Designing a minibinder against CGI121

The starting design is a 69-residue minibinder that lays two helices against CGI121, a subunit of the EKC/KEOPS complex, here from Mucoromycota.

Target sequence: MQSFTLEPFPTRGQIHILLYKNVSNAAELRKRLLSHDQELSYAFIDAKMVLDKFQLLVATNDAVQHELNSSLKTHNVHSEIVYSLSPTTNISESLRRFGISDSTTSIVVVKVGGNSEEARSHLSALIHGEECDIKDFSNFVDISRIKKYYKIDDKINDQNEMLDIIVGSIAIKSVS

Starting design: SEEKKNQKPLEAVGAFQAVEKPILQELRKFLKKEGFSPKEIKFLMEEALDMLILIFDDWLKEVKKVVNQ

Modelled complex:
Amino acid sequence: MQSFTLEPFPTRGQIHILLYKNVSNAAELRKRLLSHDQELSYAFIDAKMVLDKFQLLVATNDAVQHELNSSLKTHNVHSEIVYSLSPTTNISESLRRFGISDSTTSIVVVKVGGNSEEARSHLSALIHGEECDIKDFSNFVDISRIKKYYKIDDKINDQNEMLDIIVGSIAIKSVS
Amino acid sequence: SEEKKNQKPLEAVGAFQAVEKPILQELRKFLKKEGFSPKEIKFLMEEALDMLILIFDDWLKEVKKVVNQ
């Protein structure tokens, strides 16, 4: 787990980022998310779609800004994080491509605000899987899918170059 | 710290977005005033967004170089 303060929004609290592997109950979690279960106030992201922590920070910063400006496109700040990761404006497509599916086995969790240890304890009960180090993002990312959805040239293999393109797509979509 | 290394690039992203939002709004207003069709406006706005992404990518590379030195 890593926690981060968004300096433009210091009163919103910290951002908590967690990673889970070997998840066996993604279908149940997805069903509860679709039914707007109030217990699941988290962004659940398929780890295949996460290249780097900075990607998450940019999308989270956009989501918090939309929340505070009353300009959310989705129901809440957490679903807005998942939407903001997508380079497209179709909400259902964005949530399907970047959110968890019934077959997801590795989950990135983002929580906006609240106590970090309370979130970790609650998530440990919700997610039937193993928490692992955030440094392990590279073990689960699907580079081919990243390139497909962010329209990255197949010749580009430098991780920093791919990240810059991803961040640009997220940031410009948010203000378009 | 590792956390502080991400703060400056994130702030730069926010500053760029704050500048580009009013530019895109004024461009859309101009195209409407000139009588472009909705299809033409969509096409021209998409081209402008693609150009902004390229400018943004170069900008962010430079910000990261300064922060990581």

The binder's first helix runs from the target's F4, T5 and E7, across a helical patch around F54 and V58, to D62 and V175. Its second helix follows the target from D164 to S176. All structures and outcomes here are computed predictions, and none has been tested by experiment. Each candidate is made from the baseline, the best design so far, and compared with it.

What comes of swapping A to E at position 12, a first-helix site with no steady target contact?

Prediction: The modelled interaction gets weaker, and A12 stays. The candidate cannot be placed reliably, so contacts offer no explanation.

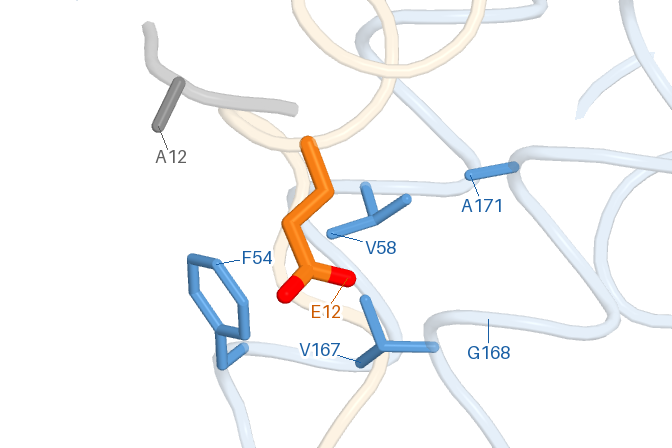
A to E at position 12, overlaid on the earlier pose near target F54, V58 and A171, with the old side chain gray, the new one orange and target residues blue. The close-ups each come from a single predicted structure, whose polar contacts are dashed; only those that persist from model to model count as bonds in the text.

Binder L10 rests against target F54, V58 and N61. What does L to Y at position 10 do?

Prediction: It weakens the modelled interaction and is dropped. No dependable pose emerges, perhaps because tyrosine is too bulky for this largely nonpolar spot.

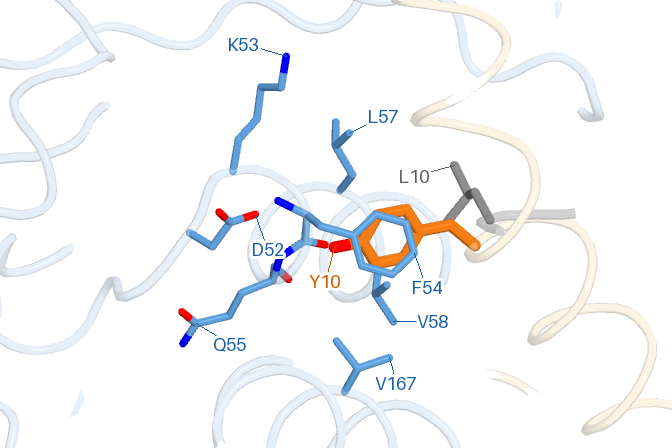
L to Y at position 10, overlaid on the earlier pose near target F54, L57 and V58.

What about F to H at position 16 with L to A at position 49? Both original residues touch target I172, one from each helix, and L49 also reaches target S176.

Prediction: The modelled interaction gets weaker, so neither swap is kept. The pose is uncertain. Less hydrophobic cover for I172 is a plausible cause, but either swap could be responsible.

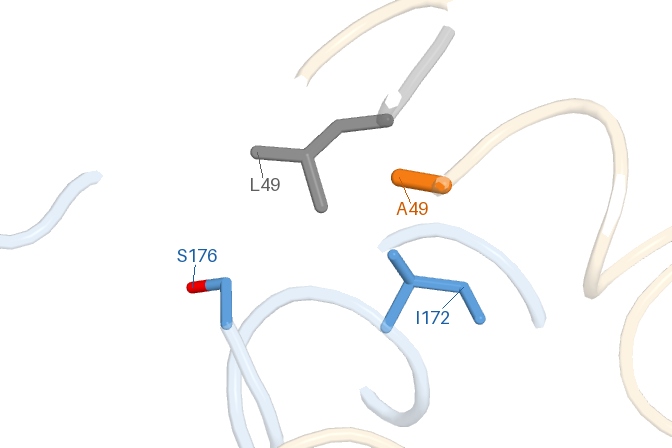
L to A at position 49, overlaid on the earlier pose beside target I172 and S176.

Binder G14, in the first helix, makes no lasting target contact. How does G to R at position 14 fare?

Prediction: The modelled interaction gets much stronger, and this becomes the baseline. R14 lies against target P8 and N61 and hydrogen bonds to N61. Its long side chain probably spans a gap that glycine leaves open, and arginine also suits a helix better.

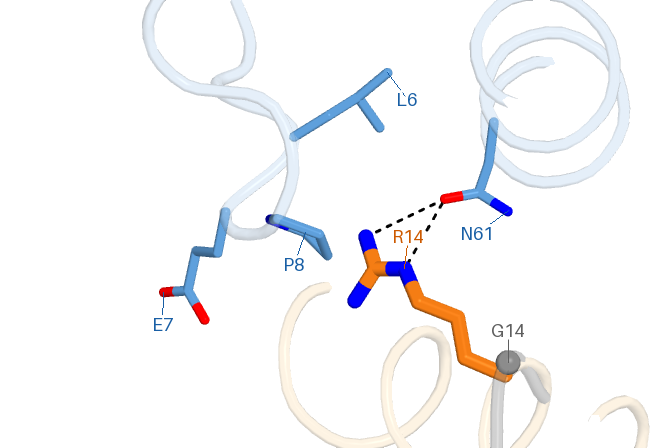
G to R at position 14, with target L6, E7, P8 and N61.

What follows from Q to T at position 7 with F to I at position 56? Binder Q7 touches target F4 and E7 and hydrogen bonds to the T5 backbone, while binder F56 lies on target V167 and G168.

Prediction: A far weaker modelled interaction results, and the baseline stands. There is no trustworthy pose to inspect. Both replacements are shorter and branch close to the backbone, which may cost reach and helix stability.

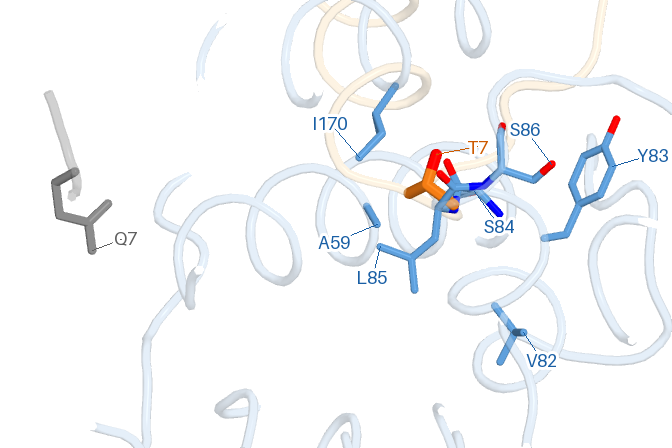
Q to T at position 7, overlaid on the earlier pose, with target residues including V82, Y83 and S84.

And F to T at position 56 alone, at that same second-helix contact with target V167 and G168?

Prediction: The modelled interaction weakens sharply, so F56 remains. The candidate has no reliable placement. Since target G168 lacks a side chain, it probably leaves a hollow that a broad ring covers and a small, polar threonine cannot.

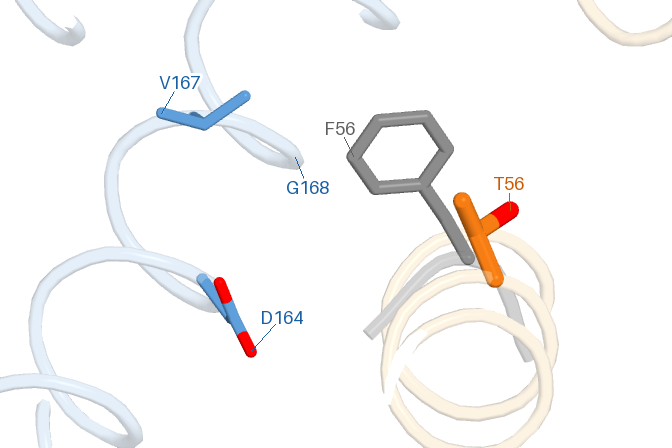
F to T at position 56, overlaid on the earlier pose near target D164, V167 and G168.

Binder N6, early in the first helix, sits against target F4, F54 and L57. What happens with N to I at position 6?

Prediction: The modelled interaction gets stronger, and the swap is carried forward. I6 keeps those neighbors and adds target K53, although binder E3, Q7 and L10 lose contact with target F4. A hydrocarbon side chain likely suits this oily patch better than a polar amide.

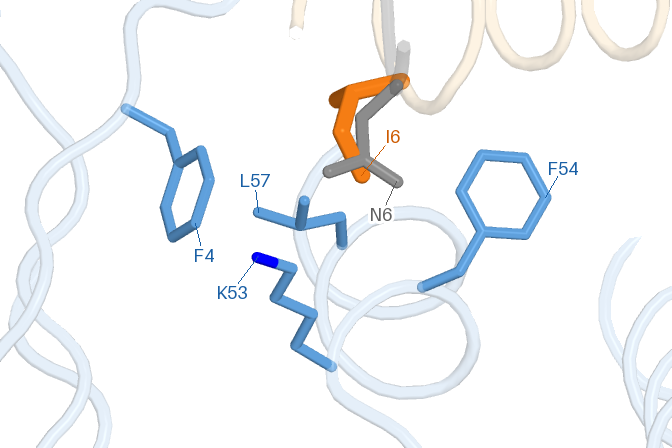
N to I at position 6, with target F4, K53, F54 and L57.

How does I to A at position 53 turn out, where the second helix meets target G168, S169 and I172?

Prediction: The modelled interaction is about the same, and the baseline keeps I53. Alanine only grazes I172. Binder E20 gains target V175 and binder F56 gains target A171, while binder I6, L10 and F16 lose some packing. These shifts may roughly cancel.

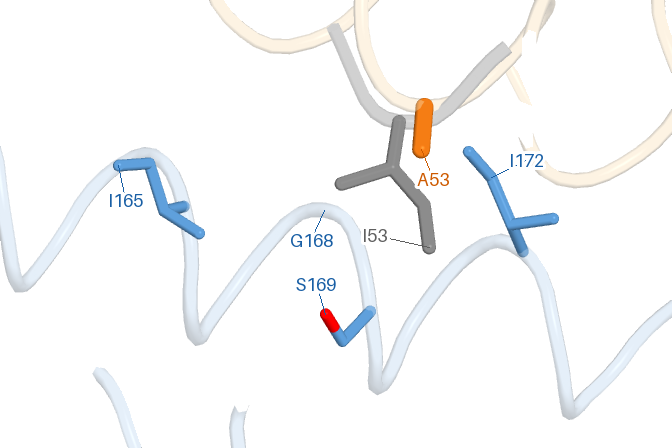
I to A at position 53, with target I165, G168, S169 and I172.

Binder L60, on the second helix, only brushes target D164 and V167. What does L to F at position 60 do?

Prediction: It strengthens the modelled interaction and joins the baseline. F60 reaches target F54, and this meeting of aromatic rings probably explains the gain. Meanwhile binder L10 parts from target N61, and binder D57 stops packing against target D164.

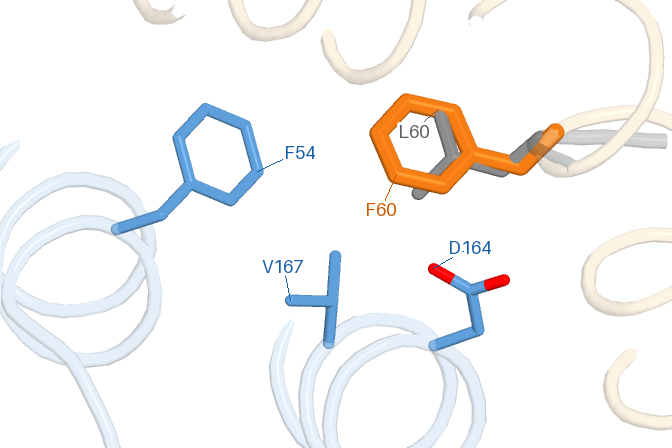
L to F at position 60, with target F54, D164 and V167.

What about Q to K at position 17 with L to K at position 49? Binder Q17 hydrogen bonds to target D62 and the A171 backbone and touches A171 and V175. Binder L49 rests on target I172 and S176.

Prediction: The modelled interaction gets weaker, and both are set aside. K17 forms a salt bridge with D62 and keeps its A171 contacts but loses V175. K49 touches I172 and hydrogen bonds to the V175 backbone. Placing charges on a largely nonpolar surface may cost more than these bonds return, though neither swap is isolated.

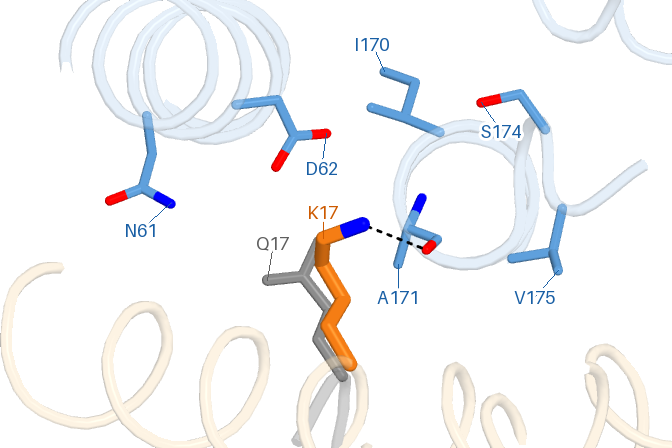
Q to K at position 17, with target D62, A171 and V175.

Binder K5, in the first helix, has no steady partner on the target. What comes of K to F at position 5?

Prediction: The modelled interaction becomes much weaker, so K5 stays. F5 finds no partner either, and binder L24 loses target S176. The contacts do not explain so large a drop.

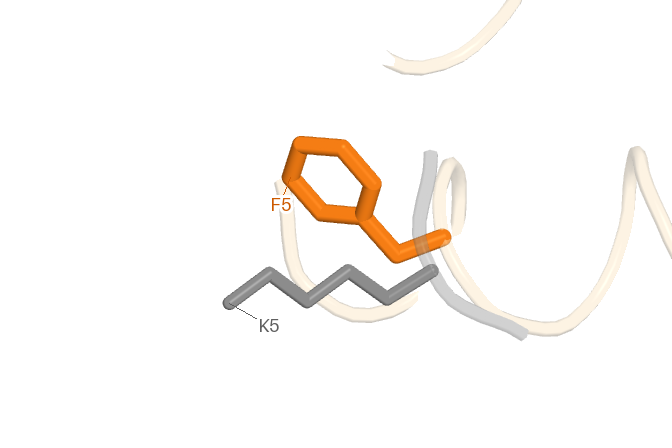
K to F at position 5, with no target residue close enough to draw.

How does Q to L at position 7 fare with L to Y at position 49? Binder Q7 bonds to the target's T5 backbone and touches E7, and binder L49 meets target I172 and S176.

Prediction: This candidate's modelled interaction is far weaker, and it is not kept. Y49 retains leucine's neighbors, but L7 has no steady contact. Binder I6 loses target F4, and binder R14 gains target F9 but loses its hydrogen bond to N61. Leucine's side chain cannot hydrogen bond, which may loosen the first helix, though tyrosine could also contribute.

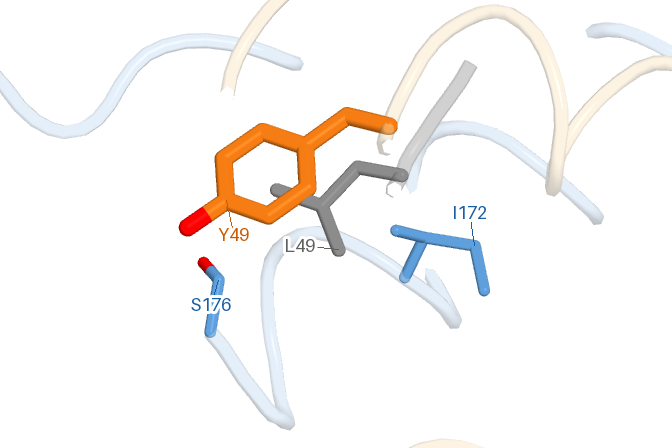
L to Y at position 49, with target I172 and S176.

What happens with Q to K at position 7 plus Q to S at position 17? The first glutamine hydrogen bonds to target T5, the second to target D62 and A171.

Prediction: The modelled interaction weakens greatly, and both glutamines stay. No convincing pose is found. Disturbing two polar anchors together is a possible reason, but their shares cannot be separated.

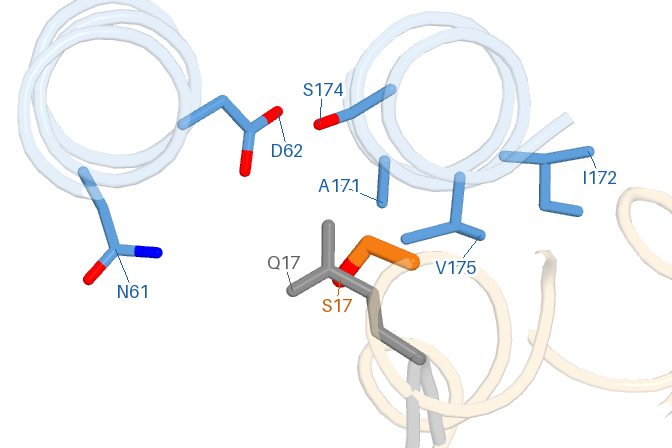
Q to S at position 17, overlaid on the earlier pose near target D62, A171 and V175.

What follows from L to E at position 49 with D to K at position 57? On the second helix, binder L49 touches target I172 and S176, and binder D57 lies near the similarly charged target D164.

Prediction: A much stronger modelled interaction makes this the baseline. E49 stays on I172 and hydrogen bonds to S176. K57 lies along target E161, D164 and I165, forming a salt bridge with E161, and binder L24, I53 and F60 gain packing. Turning repulsion into attraction probably helps, as may the new hydrogen bond, but the gain belongs to the pair.

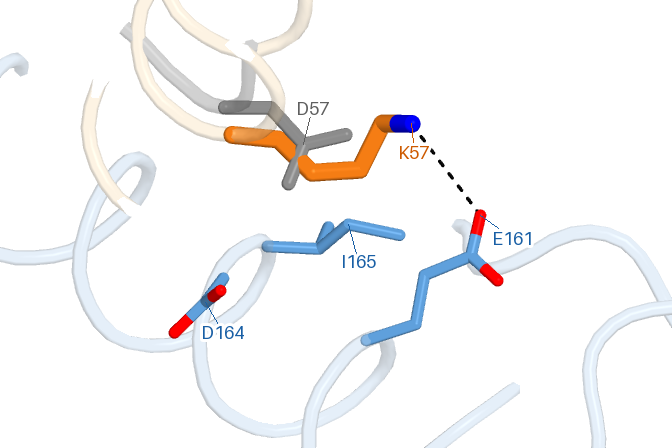
D to K at position 57, with target E161, D164 and I165.

Binder Q7 still bonds to the target's T5 backbone and touches E7. What does Q to Y at position 7 do?

Prediction: Little changes in the modelled interaction, and Q7 is retained. Y7 keeps the T5 bond without touching E7, suggesting that the bond matters more than the exact side chain.

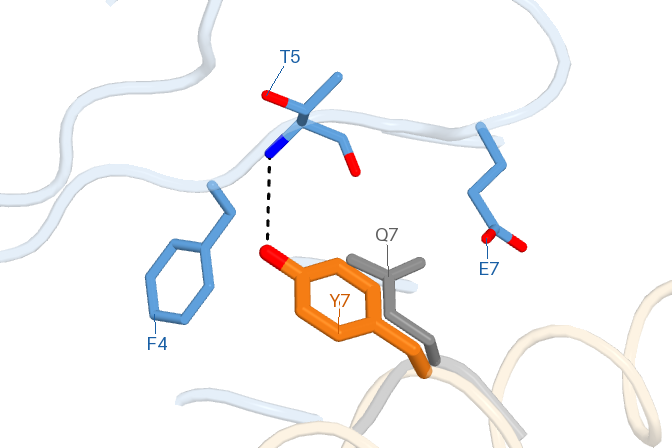
Q to Y at position 7, with target F4, T5 and E7.

How does L to I at position 10 turn out, with the leucine now resting on target F54 and V58?

Prediction: The modelled interaction gets weaker, so L10 stays. I10 keeps F54 but loses V58. Binder V13, R14 and L24 also lose packing, and binder E11 nears the negative target E7. Together with the tyrosine result, this suggests a site fitted to leucine's shape.

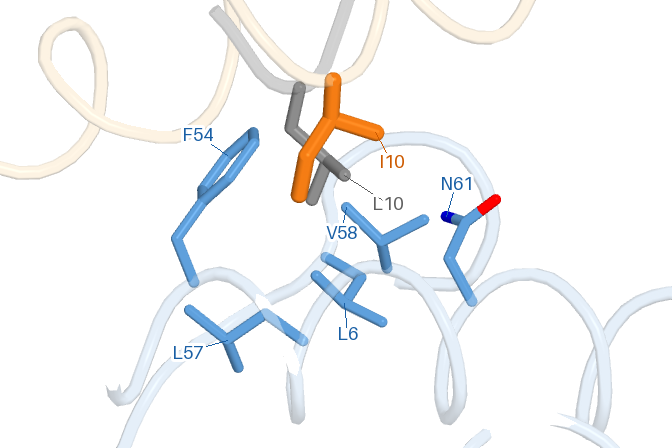
L to I at position 10, with target F54, L57 and V58.

Binder E49 touches target I172 and hydrogen bonds to S176. What about E to N at position 49?

Prediction: The modelled interaction holds roughly level, and the baseline keeps E49. N49 makes the same contacts, so a negative charge seems unnecessary here.

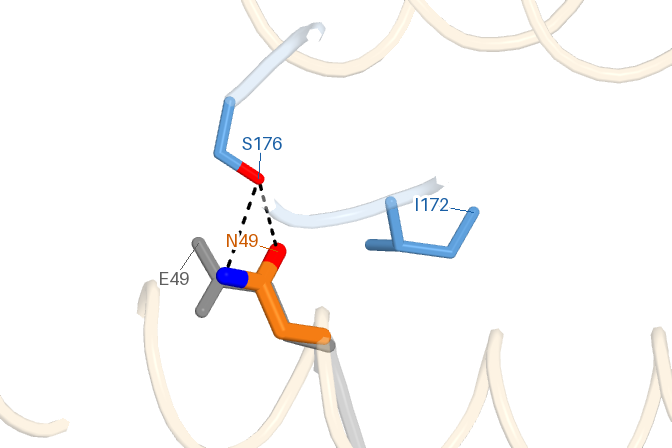
E to N at position 49, with target I172 and S176.

The best design overall carries N to I at position 6, G to R at position 14, L to E at position 49, D to K at position 57 and L to F at position 60. Its modelled interaction is far stronger than the starting design's, and its interface is predicted with confidence.

Final design: SEEKKIQKPLEAVRAFQAVEKPILQELRKFLKKEGFSPKEIKFLMEEAEDMLILIFKDWFKEVKKVVNQ

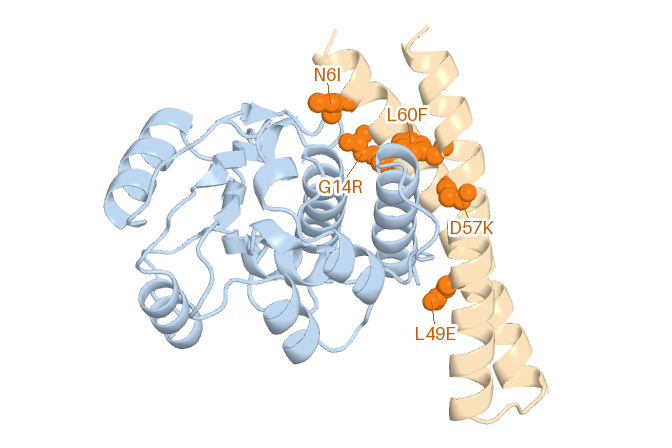
The final complex, with the target pale blue, the binder pale orange and side chains that differ from the start as orange spheres.

The predictions favor hydrophobic side chains around the target's F4, F54, L57 and V58: isoleucine at binder position 6, leucine at 10 and phenylalanine at 60. They also favor phenylalanine at binder position 56, over target V167 and G168. Binder F16 and I53 cover target I172, although position 53 tolerates alanine.

Around this core, they favor hydrogen bonds from binder Q7 or Y7 to target T5, from binder R14 to target N61, and from binder Q17 to target D62 and A171. Binder K57 and K64 face the acidic target E161 and D164, alongside glutamate or asparagine at binder position 49 to bond with target S176.

On the binder, the predictions argue against phenylalanine at 5, tyrosine or isoleucine at 10, glutamate at 12 and threonine at 56. Less directly, paired swaps warn against giving up the hydrogen bond at 7, replacing the glutamine at 17, thinning the cover on target I172 from both helices at once, or leaving an acidic residue beside target D164.